# Mutating a minibinder against an EfeO-type cupredoxin-like protein

The target is an EfeO-type cupredoxin-like domain-containing protein from Sphingomonas.

Target sequence: MKALILSLAVLATPAAAQAPNWAKAQPISITMTDHGFVPRRIALRQGAPYVLRVTNRSDKGHNLTQKAFFAAARVRPEDRGETRDGQIVLASGERVTVRFLAPVTRRGGTYQFSSTTLADASDDYKGVFVIR

Starting binder: MSVEEEFRRILENPGDEELFRRFFDKHMRPYLGEEEFESFYRNALEMFLEGDPEEREEILEDIRRLVEALKKGR

The two are predicted to dock like this:
């Protein structure tokens, strides 16, 4: 008797029916340096499309790790391999591009990210996405 | 005037986006490609216009870190 069609419609939200307009994605750049991420604080507009470019300009490997952020963001399917296990991993001198829709959360929500390498684990190799 | 003193004067003029832009043109544009510069600048401007005082101070440290990395040829 219950409307299973209605339940399926709820699971298939209208927003999921349309591909993001990646042509309107705003570029953002994050640089891994010997002393941490630059910038350390990045403002994102809820649900907006971004082209994230991460460049490792240091002499060591680093990562950008935030499992909750990459789970809540809608990463372009072709780029999901670059965020496997909720992290972007770059050797010295490497660069990567990741396209995503920013998470939808309450205004002012934050996602603190870090590099989780053994060398980076104990200090200020951290940054934050601030959802506006 | 030092880079730090120059930036602190910009903080004293929070409505002057032209002054803020000229600072970045002077100290950052020579080191970055156009897209990377505009991305860094846009984020810094957002923090400048909407951030609290601590967030605005972070912009200066971000500049120092990036310039150091770029001077090392990375």
């Amino acid at each position: 008797m219950k409307a299973l069609i209605l339940s399926l419609a709820v699971l298939a939200t209208p927003a999921a029916a349309q591909a993001p307009n990646w042509a309107k994605a705003q570029p953002i750049s994050i640089t891994m340096t010997d002393h941490g991420f630059v910038p350390r604080r990045i403002a994102l507009r809820q649900g907006a499309p971004y082209v994230l470019r991460v460049t490792n300009r240091s002499d060591k490997g680093h990562n950008l790790t935030q499992k909750a952020f990459f789970a809540a963001a809608r990463v372009r399917p072709e780029d999901r391999g670059e965020t496997r296990d909720g992290q972007i991993v770059l050797a010295s001198g490497e660069r990567v591009t990741v396209r995503f829709l920013a998470p939808v959360t309450r205004r002012g929500g934050t996602y603190q990210f870090s590099s989780t390498t053994l060398a980076d684990a104990s200090d200020d190799y951290k940054g934050v996405f601030v959802i506006r | 005037m030092s880079v730090e003193e120059e930036f602190r004067r910009i903080l004293e003029n929070p409505g002057d986006e032209e002054l803020f832009r000229r600072f970045f043109d002077k100290h950052m544009r020579p080191y970055l490609g156009e897209e990377e510069f505009e991305s860094f600048y846009r984020n810094a401007l957002e923090m400048f216009l909407e951030g609290d005082p601590e967030e605005r101070e972070e912009i200066l440290e971000d500049i120092r870190r990036l310039v150091e990395a770029l001077k090392k040829g990375r």

All structures and binding effects here come from computed models, not from measurements.

## Helices 3 and 4 and the binder's tail

The M47N mutant shows reduced predicted binding compared with the template, the best design so far and for now the starting one. In binder helix 3, Met47 lies against target Arg41. Asn keeps that contact and adds a hydrogen bond to the arginine's backbone, but contacts fade elsewhere, including binder Phe40 with target Val38. The new bond may not repay the loss of a longer, nonpolar side chain.

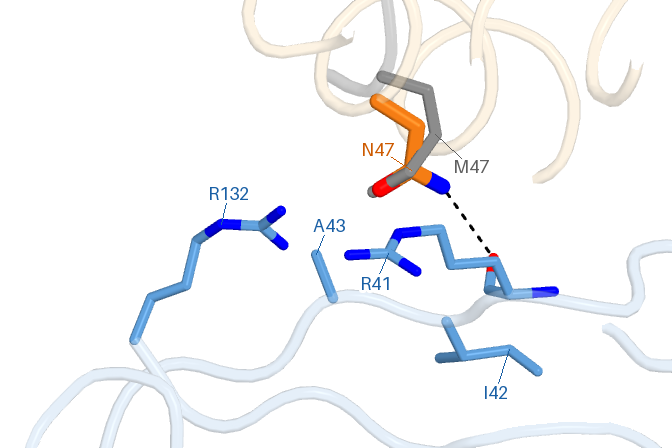
M47N near target Arg41 and Arg132, with the old side chain gray, the new one orange and target residues blue. Dashes in these pictures mark polar contacts in a single prediction; some don't hold up in repeat predictions, and the text doesn't count them.

Swapped into the template, R74I does not appreciably alter predicted binding. The binder's last residue touches target Arg57 and Ser58 and hydrogen-bonds to Arg57 through its own backbone, all of which Ile preserves. The salt bridge to target Asp59 goes, but binder Lys72 forms one instead, perhaps compensating. The template stays.

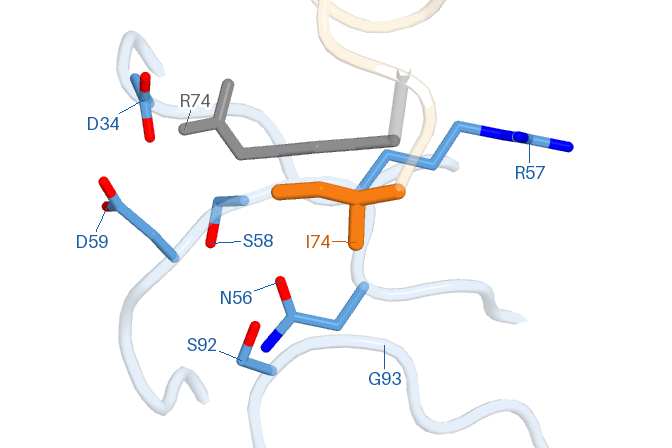
R74I with target Asp34, Arg57, Ser58 and Asp59.

Consider E36P. The binder's predicted affinity is neither raised nor lowered, so the template stays. Glu36, in helix 3, forms a salt bridge with target Arg57, whereas Pro only grazes target Ser29. That ion pair appears dispensable.

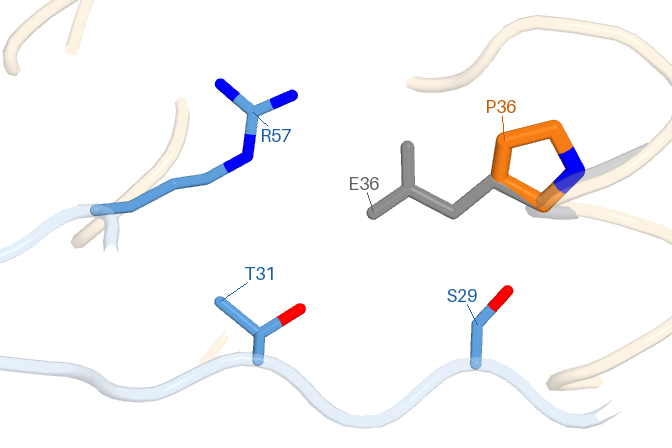
E36P with target Ser29, Thr31 and Arg57.

Per the model, E36N probably impairs recognition of the target severely, and it is discarded. This mutant cannot be placed reliably on the target, so its contacts are unknown. Losing the bridge to target Arg57 is an inadequate explanation, because proline loses it too.

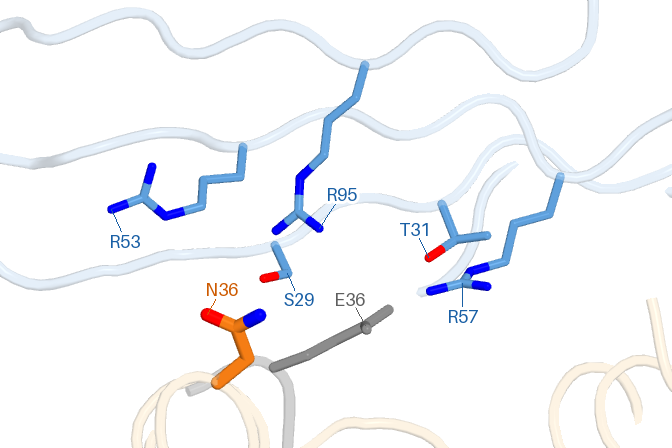
E36N laid onto the earlier design's pose, near target Ser29, Thr31, Arg53 and Arg57.

Relative to the template, D62E makes a far poorer predicted binder. Asp62, in helix 4, touches target Val38 and Pro39 and engages target Arg40 through both a salt bridge and a hydrogen bond to its backbone. Glu keeps the hydrogen bond but loses the bridge and the Val38 contact, while helix 3 contacts also rearrange. The charge is identical, so the likely problem is reach: an extra methylene misplaces the carboxylate.

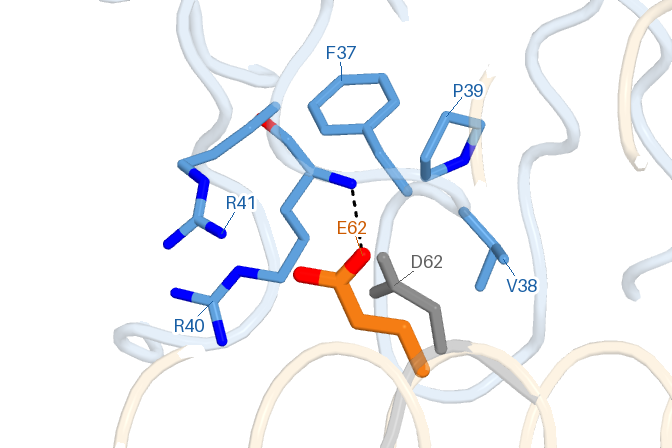
D62E with target Val38, Pro39, Arg40 and Arg41.

## Helix 1 and the region around target Ser29 and His35

The V3I mutant shows improved predicted binding and becomes the template. Neither Val nor Ile at this helix 1 position makes a lasting contact with the target. Elsewhere, binder Ser39 moves its hydrogen bond from the backbone of target Ser29 to the side chain, binder Phe40 trades target Val38 for Ser29, and binder Met47 reaches target Ile42. The larger side chain may adjust how the helices sit together, but the contacts do not establish a cause.

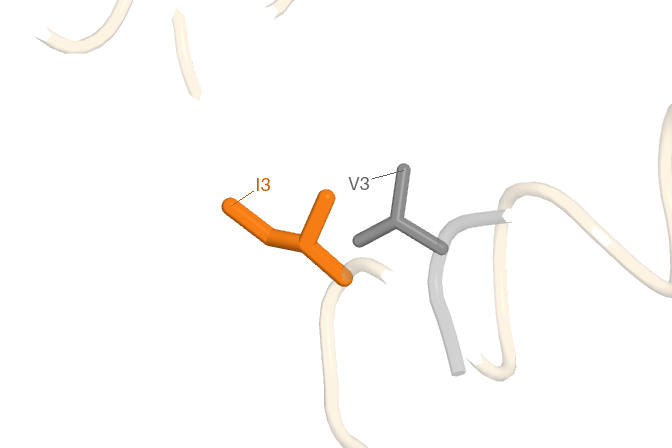
V3I, with no target residue close enough to be drawn.

Introduced into the template, R65H boosts predicted binding and is carried forward. Arg65, in helix 4, touches target His35 and hydrogen-bonds to its backbone, but also brings a positive charge near target Arg40. The shorter, mostly neutral His keeps only the contact with His35. Relief of repulsion plausibly outweighs the lost hydrogen bonds, which include the one from binder Asp62 to target Arg40.

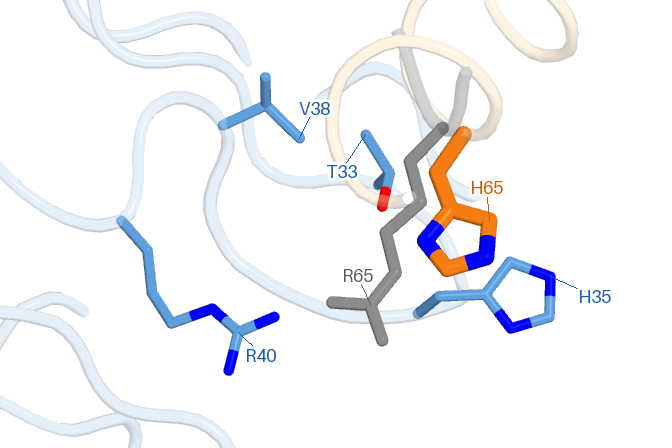
R65H with target Thr33, His35, Val38 and Arg40.

Consider S39V. Predicted affinity is lowered, and the mutation is dropped. Ser39, in helix 3, rests against target Ile28 and hydrogen-bonds to target Ser29. Val touches both, plus target Pro27, but cannot form that bond. Binder Glu35 also loses its contact with Pro27 and its salt bridge to target Arg53. Valine branches close to the backbone, which may disturb the seating of this helix.

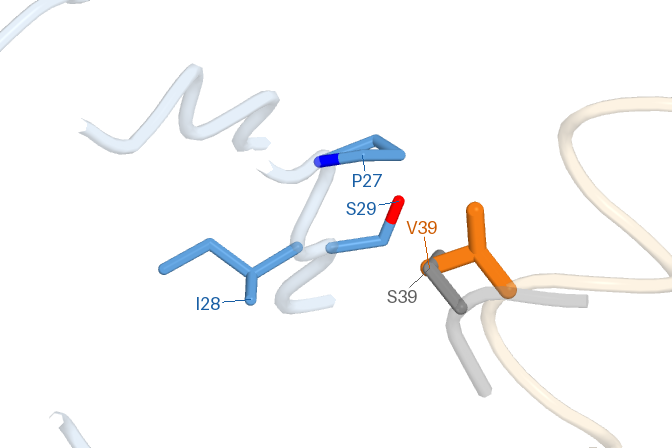
S39V with target Pro27, Ile28 and Ser29.

Per the model, E68D probably leaves recognition intact, and the template stays. Glu68, in helix 4, by now only brushes target His35, and the shorter Asp has no persistent partner. There is apparently little to lose here.

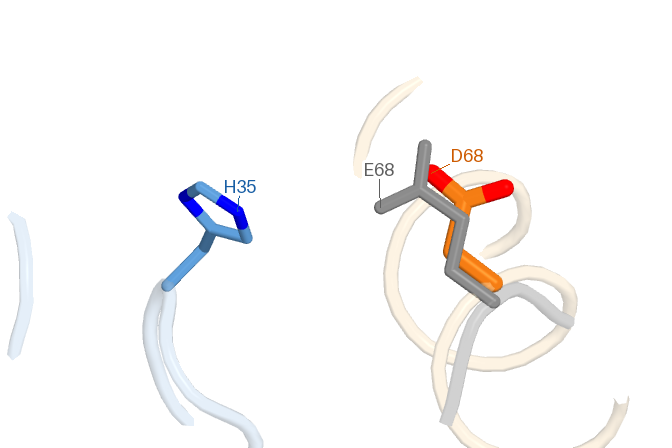
E68D with target His35.

Relative to the template, S39Y makes an equivalent predicted binder and is not adopted. Tyr also gives up the hydrogen bond to target Ser29, but lies across target Ile28, Ser29 and Pro39, and binder Glu35 keeps its contacts. Neither that bond nor small size therefore seems essential. The ring's broad surface may compensate in a way that valine cannot.

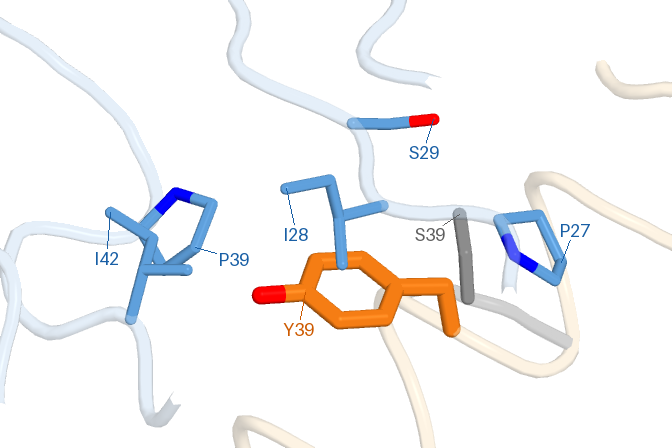
S39Y with target Pro27, Ile28, Ser29, Pro39 and Ile42.

## Helix 4 over target Val38

The I63Y mutant shows improved predicted binding and becomes the template. Ile63, in helix 4, scarcely reaches target Val38, while Tyr settles against both Val38 and Pro39. These nonpolar target residues suit an aromatic ring, and covering them probably outweighs the contacts lost elsewhere, such as binder Asn43 with Pro39.

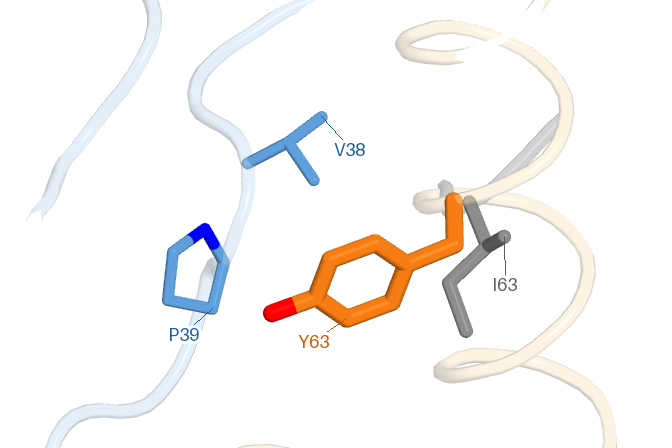
I63Y with target Val38 and Pro39.

Placed in the template, L66F has little effect on predicted binding and is not kept. Leu66, one turn further along helix 4, already contacts target Thr31 and Val38. Phe adds target Arg57, and binder Phe40 gains target Ile30 and Thr31, but binder Asn43 loses its hydrogen bond to the backbone of target Ala43. Gains and losses may cancel.

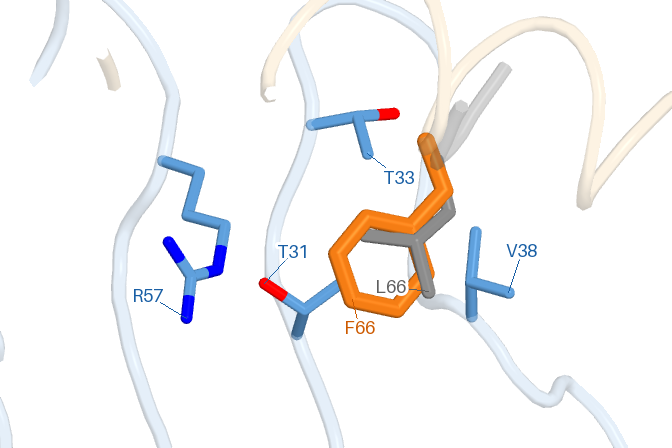
L66F with target Thr31, Thr33, Val38 and Arg57.

## Around the target's arginines and loops

Consider E55V. Predicted affinity is essentially unmoved, as is the template. In helix 4, Glu55 now makes only glancing contact with target Arg41, although the two form a salt bridge in the starting design. Val rests against the arginine, so the swap removes no established ion pair and seems to add little.

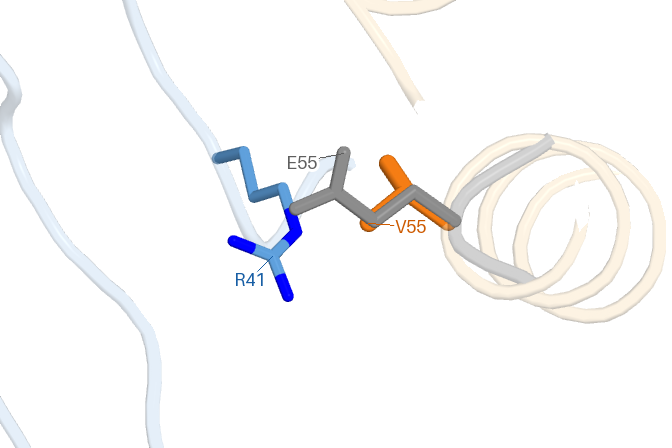
E55V with target Arg41.

Per the model, E68N probably leaves recognition as it is, and the template stands. Like Asp, Asn loses the faint contact with target His35. Neither length nor charge appears important at binder position 68.

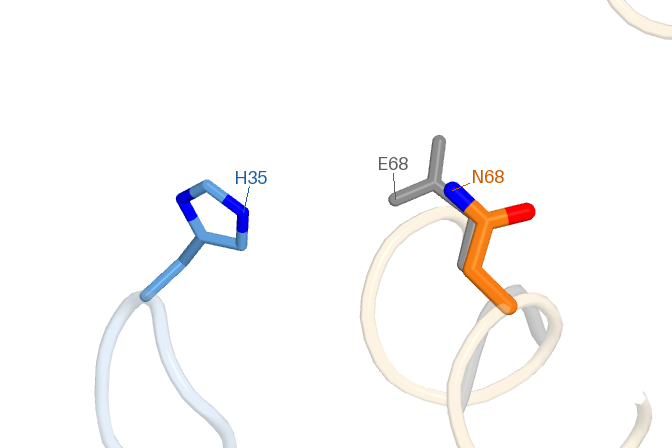
E68N with target His35.

Relative to the template, L70M gives a comparable predicted binder and is set aside. Both side chains lie against target Arg57 from the end of helix 4, and arginine's hydrocarbon stem can suit either. Binder Glu36 loses its bridge to Arg57, again without evident cost.

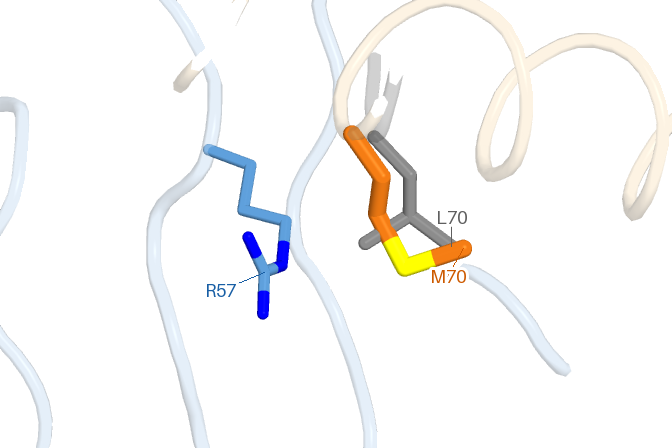
L70M with target Arg57.

The E58M mutant shows about the same predicted binding, so the template stays. Glu58, in helix 4, touches target Arg40 and forms a salt bridge with it; Met keeps only the touch. Binder Asp62 still pairs with Arg40, which may make another acid redundant.

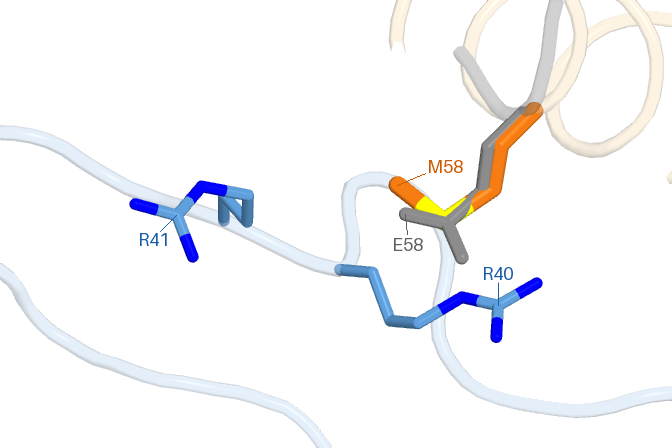
E58M with target Arg40 and Arg41.

Swapped into the template, R74K does not noticeably alter predicted binding and is not retained. The binder's terminal Arg now pairs with target Asp34, whereas Lys pairs with target Asp59. Both touch target Arg57 and hydrogen-bond to it through their backbone, so the choice of acidic partner seems unimportant.

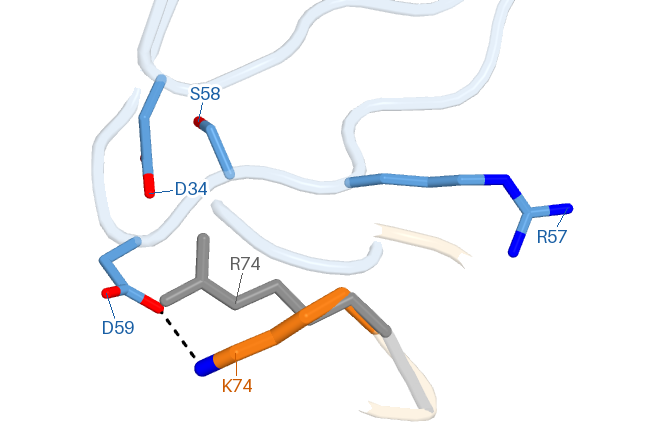
R74K with target Asp34, Arg57, Ser58 and Asp59.

Consider N43Q. Predicted affinity is neither raised nor lowered, and the template holds. Asn43, in helix 3, hydrogen-bonds to the backbone of target Arg41 and Ala43. The longer Gln bonds to the backbone of target Ser29 instead and touches target Ile28 and Pro39. Target strands seem to offer an amide alternative footholds of similar value.

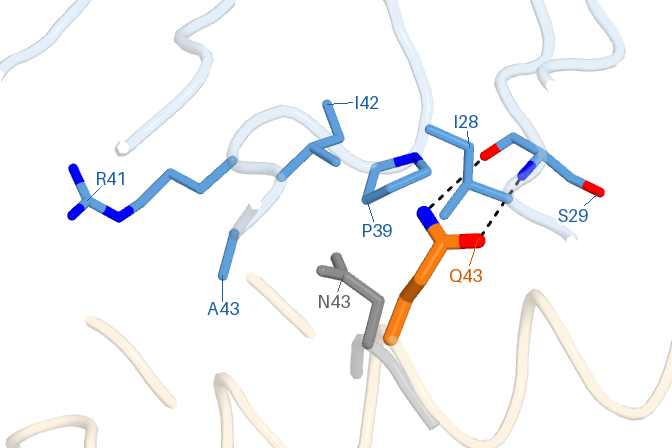
N43Q with target Ile28, Ser29, Pro39, Arg41 and Ala43.

Per the model, R74L probably leaves recognition intact, and it is not adopted. Leu gives up the bridge to target Asp34, and binder Glu36 loses its bridge to target Arg57. The tail still touches Arg57 and keeps its backbone hydrogen bond, as with Ile and Lys, suggesting that its charge is optional.

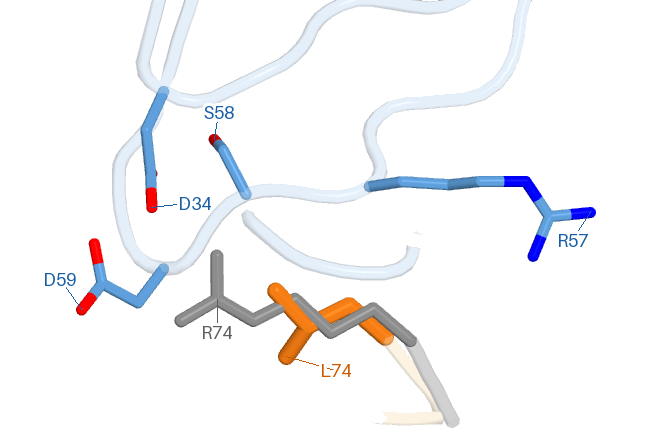
R74L with target Asp34, Arg57, Ser58 and Asp59.

## What the target wants

The best design combines V3I, R65H and I63Y. It is predicted to bind far better than the starting design, and its interface is modelled with confidence.

Final binder: MSIEEEFRRILENPGDEELFRRFFDKHMRPYLGEEEFESFYRNALEMFLEGDPEEREEILEDYRHLVEALKKGR

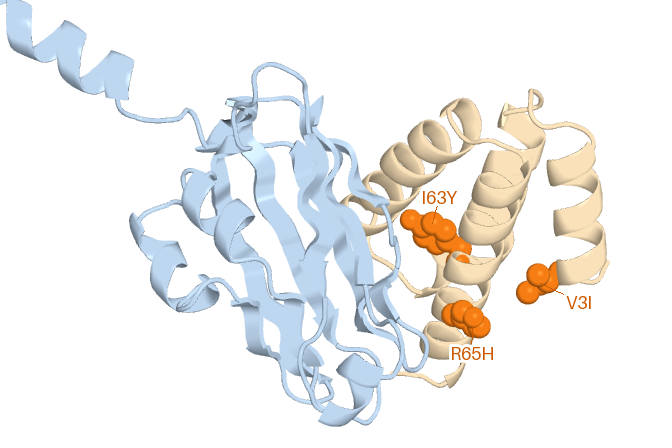
The final complex, with the target pale blue, the binder pale orange and side chains that differ from the start as orange spheres.

Binder helices 3 and 4 carry the interface. Around target Val38, Pro39 and Arg40, the predictions favor an aromatic Tyr at binder position 63, a short acid at 62, His over positively charged Arg at 65, and Leu or Phe at 66. Along helix 3, they favor Ser or Tyr at 39, an amide at 43 and Met at 47. Binder Phe40 and the salt bridges from binder Glu35 to target Arg53 and from binder Glu46 and Glu50 to target Arg132 are present in the final model, but are never tested directly. Away from the interface, Ile is preferred to Val at binder position 3.

Binder positions 55, 58, 68, 70 and 74 tolerate the substitutions tried, so several salt bridges appear expendable. The predictions argue most strongly against Glu at binder position 62 and Asn at 36, the latter for unexplained reasons. They also disfavor Val at 39 and Asn at 47.